# Tuning a minibinder against an Asn/Gln amidotransferase domain-containing protein

The binder covered a helical surface of a bacterial Asn/Gln amidotransferase domain-containing protein. On this surface, methionines, a tyrosine and an isoleucine offered nonpolar patches among charged side chains, many of them basic.

Target sequence: MNLVDRLTADMKTAMKNGDKLALSVIRMMRSEIKYAEISKGSPLTEEDVLEVLSRECKKRRDSIEEYTKGNRQDIAAQLEKEVEIISTYLPKQLTKEEIQSIIDEAIRETQVSSVKEMGKLMAYIMPKVKGKADGKLVNQLVKEKLSN

Starting 93-residue minibinder: ESRKELIEIILKYEASAEKAMNKFGKKQKKKGDEDNLEKLKPIRKKFKAAVKKLKSLDLPDGEYPESSPQHKAAKSIFFELNDVESDVMELED

Predicted starting complex, target first:
Amino acid sequence: MNLVDRLTADMKTAMKNGDKLALSVIRMMRSEIKYAEISKGSPLTEEDVLEVLSRECKKRRDSIEEYTKGNRQDIAAQLEKEVEIISTYLPKQLTKEEIQSIIDEAIRETQVSSVKEMGKLMAYIMPKVKGKADGKLVNQLVKEKLSN
Amino acid sequence: ESRKELIEIILKYEASAEKAMNKFGKKQKKKGDEDNLEKLKPIRKKFKAAVKKLKSLDLPDGEYPESSPQHKAAKSIFFELNDVESDVMELED
């Protein structure tokens, strides 16, 4: 079952269960996919659909950061719930623990031990986490690991 | 996106949303389903509001990147029309 078919089936399930948040998020995702398809002028590939959903997830993560800085934790919490739902349609994301494990391996392999060499370490890590983790989170965890 | 491309996107979806509302409304009228006909009234009002925004949209000829206010206004109208179709879809189920 492709992502569009899955979204349609899940929309019907959310309506049946009275899950208003899931319904709202799924309707938003379907709207974004329709807009992208019309803008492209041809049917979207499965990869195109994944790019649309990934972009919507990233937008919300960026907004969460901004609202948290502005002391709007109420809005940030709502967006976190939306991100959680969108994420179920994306390839399985690495957990924080899995990212830390990859960082630990990268440190062992590159022998990088300071923030001064962070660029060398990131060059080793990025191919292993691309598409599976938020680049900002990876950067944060690397900095924390290299800071004493 | 050019002005022409943005207008074509919105007009295609306006027609789709109108068709969905009218088809559903005719079906419910034949069934005598007064509850669903009442639920359709606010949906038709939402559609009319989106069409009014489209007719008022000031898009001179030009290119409108996704970040521009003009592109964002056009996309907002598209989403309002998509909400109309989704609302009808929810009533059908």

The binder's third helix made most of the contacts, running from target M11 and M15, past R27 and S31, to E32, K34 and Y35. Its first helix rested against target K34 and I38, and a loop reached target R55. The structures were computed, so read every effect on binding as a prediction rather than a measurement. Each trial made one swap in the parent sequence, meaning the best design up to that point.

## 1. E66Y

Predicted affinity after E66Y stood below that of the parent sequence. E66, in a binder loop, had formed a salt bridge with target R55, which a neutral tyrosine cannot reproduce. That loss may have mattered, but the variant could not be placed reliably on the target. E66 was kept.

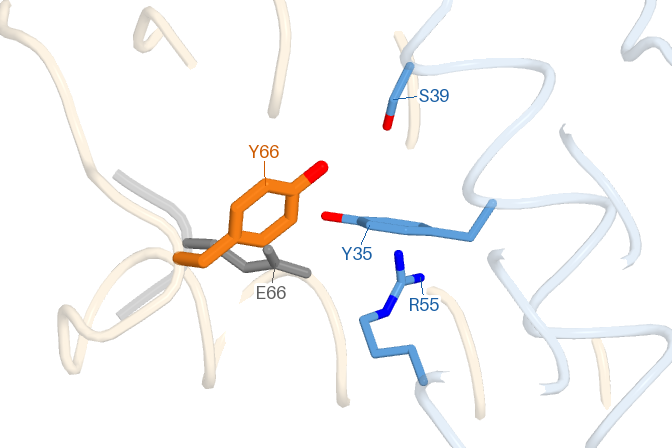
E66Y near target Y35, S39 and R55, with the old side chain in gray, the new one in orange and target residues in blue. Throughout, dashed lines are the polar contacts of just the one model drawn; the text follows the consensus of the predictions, so the two can differ.

## 2. D87G

Within the binder, D87G decreased the modeled affinity for the target. D87, on helix 3, had paired with target R27. Glycine removes the charge and tends to loosen helices, though the resulting complex was too uncertain to support either explanation. The swap was dropped.

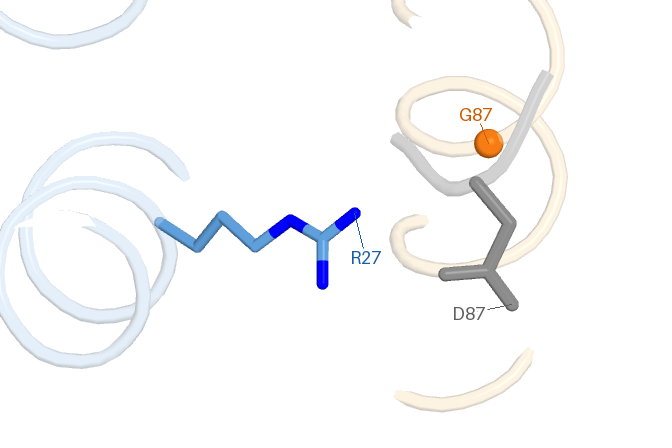
D87G beside target R27.

## 3. D87E

The D87E variant's expected affinity, compared with that of the parent sequence, was lower. Glutamate keeps the charge but adds a methylene, so the salt bridge to target R27 may have depended on aspartate's shorter reach. No trustworthy binding arrangement emerged to confirm this, and D87 stayed.

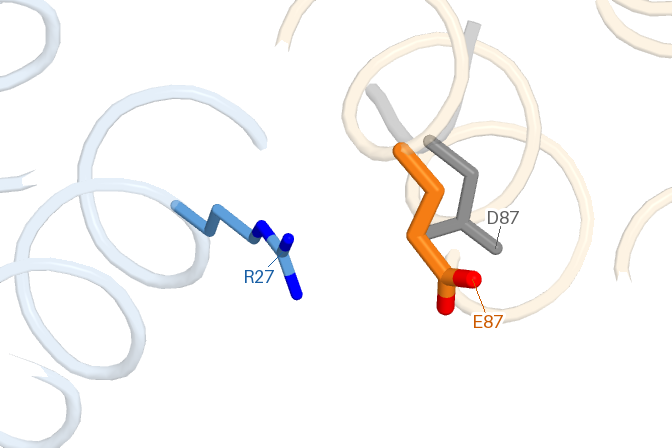
D87E beside target R27.

## 4. Y13Q

Computed affinity after Y13Q stood far above that of the parent sequence. On helix 1, Y13 had leaned against target K34 and I38. Glutamine gave up I38 but stayed against K34 and formed a hydrogen bond with it.

Nearby, binder I9 reached target S39 and binder E85 gained a salt bridge to target K34, while binder N82 lost its hydrogen bond to that lysine. A slimmer, polar side chain plausibly let both helices settle better around it. Y13Q was carried forward.

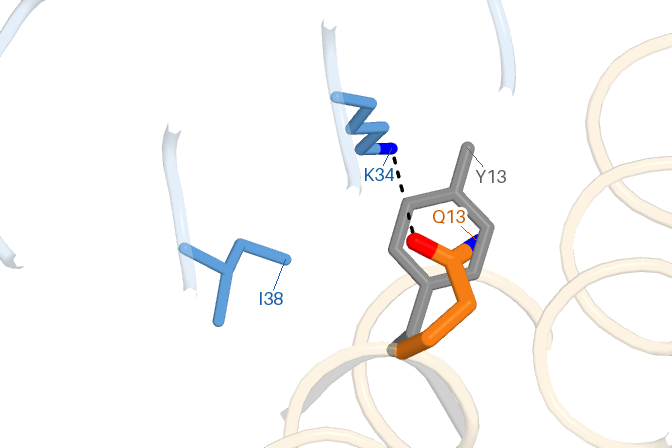
Y13Q with target K34 and I38.

## 5. D93E

The D93E swap did not appreciably alter the binder's predicted affinity. At the C-terminus, D93 had only grazed target K12 and M15. The longer glutamate lay against both and formed a salt bridge with the lysine. Contacts made by a mobile chain end may be worth little, and the swap was not kept.

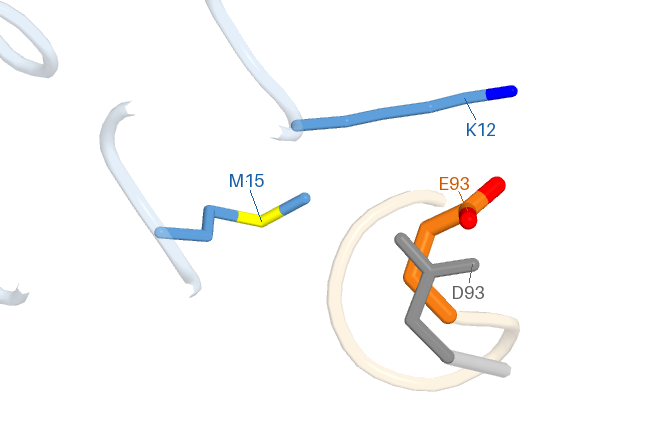
D93E with target K12 and M15.

## 6. D83N

The D83N variant's modeled affinity was about the same as that of the parent sequence. On helix 3, D83 had made a salt bridge and a backbone hydrogen bond with target R27, whereas asparagine only brushed target R27 and S31. This charge seemed dispensable, perhaps because binder D87 also paired with the arginine. D83 remained.

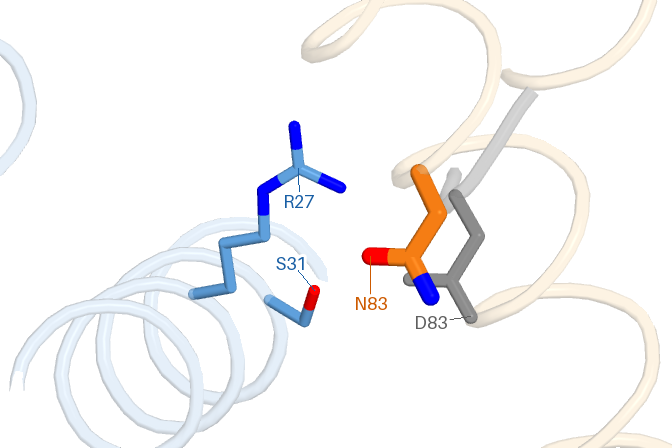
D83N with target R27 and S31.

## 7. D83Y

Expected affinity after D83Y stood roughly level with that of the parent sequence. Tyrosine kept the backbone hydrogen bond to target R27 and replaced the salt bridge with packing, while binder E66 gained a salt bridge to target K59. Position 83 appeared to tolerate quite different side chains, and the parent sequence was unchanged.

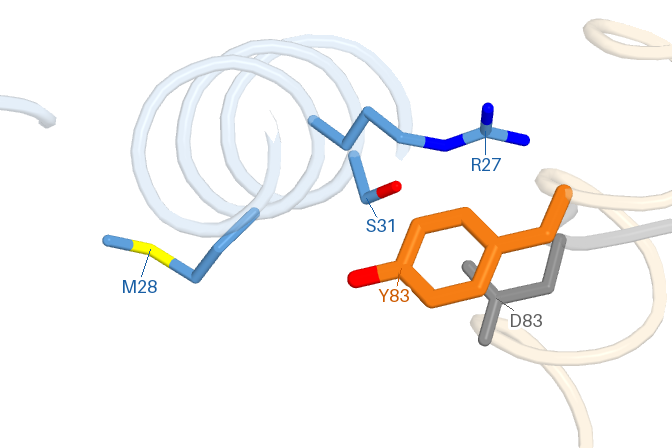
D83Y with target R27, M28 and S31.

## 8. I9R

Within helix 1, I9R left the computed affinity essentially unaltered. I9 had nestled against target Y35, I38 and S39. Arginine preserved that packing, presumably through its long aliphatic stem, and added hydrogen bonds to Y35 and S39. Binder E66 again paired with target K59. The cost of ordering and desolvating an arginine may have offset these gains, and I9 stayed.

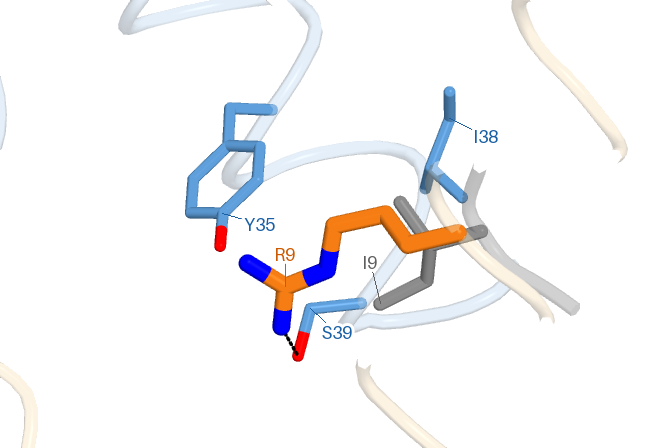
I9R with target Y35, I38 and S39.

## 9. F79Y

The F79Y variant's predicted affinity, compared with that of the parent sequence, was higher. F79, on helix 3, had covered target S31 and E32. Tyrosine kept both contacts, reached target M28 and formed a hydrogen bond with E32. Its hydroxyl probably helped by giving the acid a partner without sacrificing ring packing.

Elsewhere, binder E1 settled against target Y35 and replaced binder H71 as its hydrogen-bond partner. Binder D83 lost its backbone hydrogen bond to target R27, and binder E66 came near the similarly charged target E56. F79Y joined Y13Q in the parent sequence.

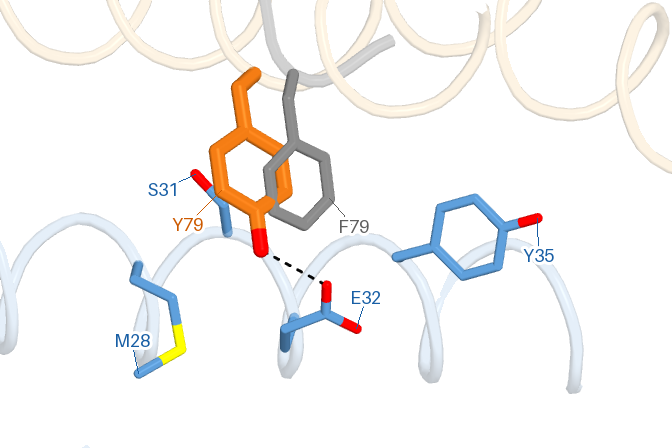
F79Y with target M28, S31, E32 and Y35.

## 10. E1M

Modeled affinity after E1M fell below that of the parent sequence. The binder's N-terminal glutamate had packed against target Y35 and hydrogen-bonded to it, but methionine merely skimmed target S39. Binder Y79 also lost its packing with target M28 and S31.

Binder H71 and D83 recovered their earlier hydrogen bonds, and binder Q13 its packing against target K34, apparently without making up the difference. A polar partner for Y35 seemed preferable here, so E1 was retained.

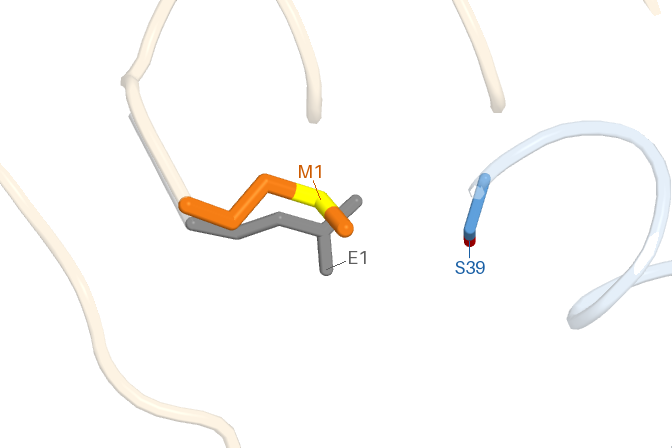
E1M near target S39, with the old binder laid onto the new pose.

## 11. E66Y

In the updated parent sequence, E66Y decreased the expected affinity. The loop glutamate now bridged to both target R55 and K59, despite lying near target E56. Tyrosine only rested against K59, and binder S86 lost a hydrogen bond to target R30. Together with trial 1, this suggested that the basic patch favored an acid over an aromatic ring. E66 stayed.

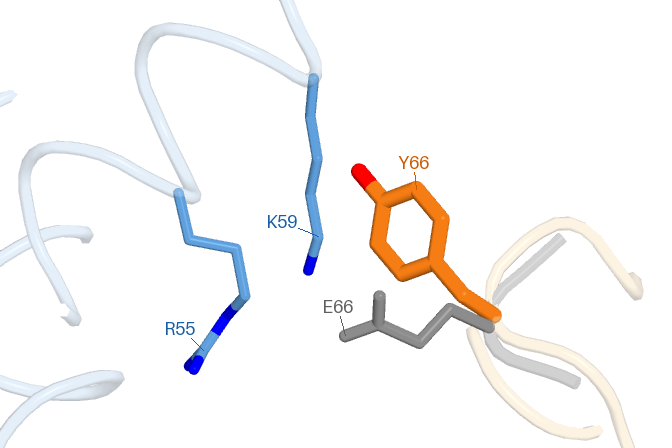
E66Y with target R55 and K59.

## 12. D87S

The D87S variant's computed affinity was lower than that of the parent sequence. Serine gave up the salt bridge to target R27 and made no consistent contact of its own. The hydrogen bond from binder S86 to target R30 also disappeared. With glycine, glutamate and serine all faring worse, this position seemed to need both the charge and the length of aspartate, which was kept.

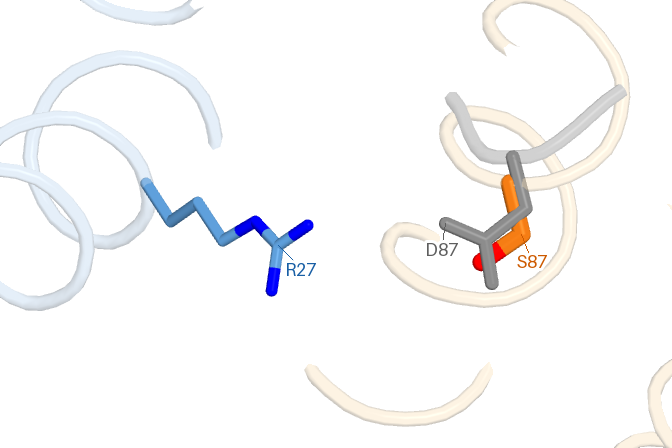
D87S beside target R27.

## 13. N82L

Predicted affinity after N82L stood far below that of the parent sequence. In the middle of helix 3, N82 had hydrogen-bonded to target S31 and touched target K34. Leucine lay against both, but its side chain cannot form hydrogen bonds.

Along the same helix, Y79 lost its packing with target M28, S86 its hydrogen bond to target R30, and D87 its salt bridge to target R27. This spread of losses suggested that asparagine helped seat the whole helix. The swap was discarded.

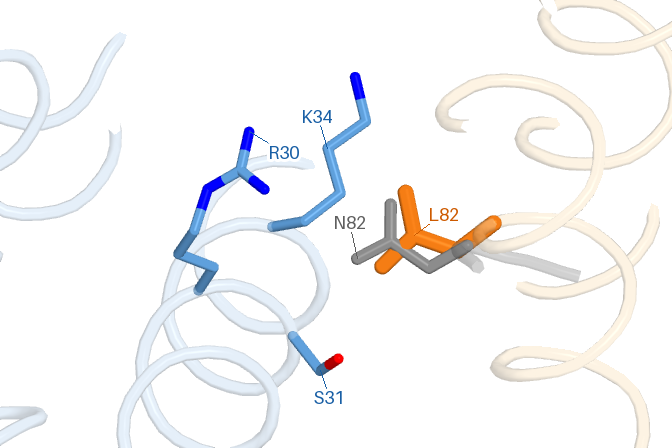
N82L with target R30, S31 and K34.

## 14. F78Y

Within helix 3, F78Y did not noticeably alter the modeled affinity. F78 had pressed against target K34, Y35 and I38. Tyrosine kept only the Y35 packing but added hydrogen bonds to the target backbone at S31 and Y35.

Binder Q13 and S16 gained contacts with target K34, binder D83 regained its backbone hydrogen bond, and binder E66 no longer lay near target E56. However, binder Y79 lost its packing with target M28 and S31. Gains and losses may have canceled, and F78 remained.

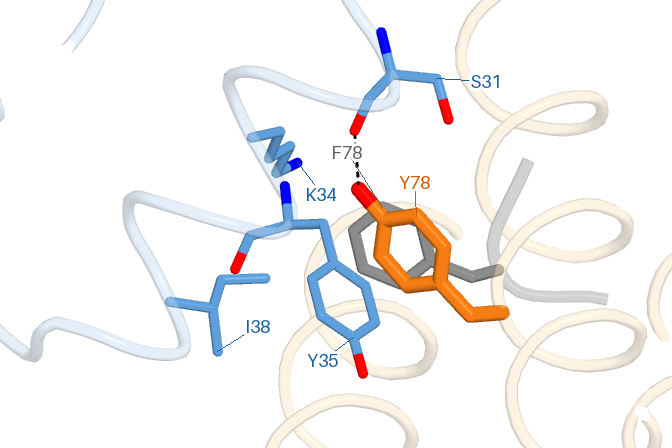
F78Y with target S31, K34, Y35 and I38.

## 15. E90L

The E90L variant's expected affinity was higher than that of the parent sequence. Near the end of helix 3, E90 had lain against target M11 and M15, no longer making the salt bridge to target R27 seen at the start. Leucine packed against target M11 and K12. Binder S86 also reached target M11, and binder S16 gained a hydrogen bond to target K34.

A nonpolar side chain probably suited the methionine and the lysine's aliphatic stem better than an unpaired acid did. E90L was carried forward.

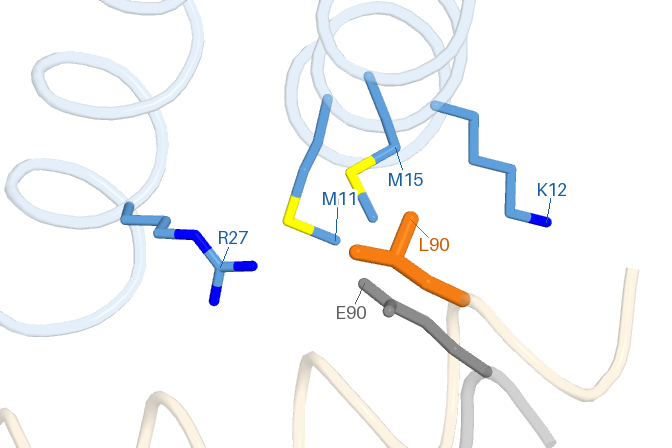
E90L with target M11, K12, M15 and R27.

## The resulting design

The best design combined Y13Q, F79Y and E90L. Its predicted affinity stood far above that of the starting design, and its interface was modeled with confidence.

Final sequence: ESRKELIEIILKQEASAEKAMNKFGKKQKKKGDEDNLEKLKPIRKKFKAAVKKLKSLDLPDGEYPESSPQHKAAKSIFYELNDVESDVMLLED

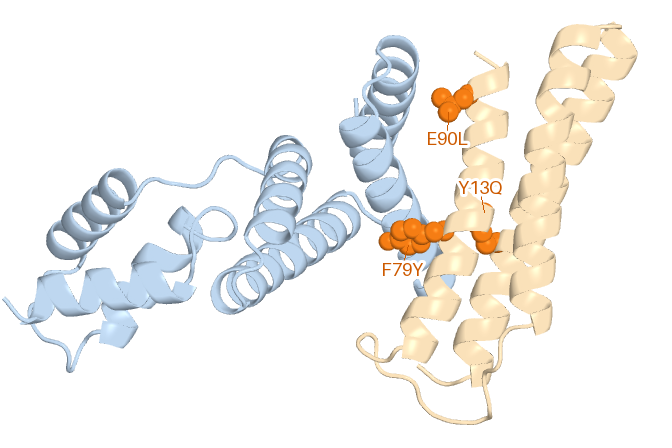
The whole final complex, with the target in pale blue, the binder in pale orange and the side chains changed by Y13Q, F79Y and E90L as orange spheres.

## What this target wants from a binder

The predictions favored well-fitted polar side chains at the center of the interface: binder Q13 for target K34, binder N82 for target S31, and binder Y79 offering a ring and a hydroxyl to target E32. Around them, they favored acids, with binder D87 at target R27, binder E66 at target R55 and K59, and binder E1 at target Y35. Nonpolar packing came from binder L90 against target M11, and from binder I9 and F78 against target Y35 and I38.

The swaps tried at binder positions 9, 78, 83 and 93 made little predicted difference, even when they added a hydrogen bond or a salt bridge. The changes to avoid, according to the models, were tyrosine at binder position 66, methionine at 1, altered charge or length at 87 and, most of all, leucine in place of the hydrogen-bonding N82.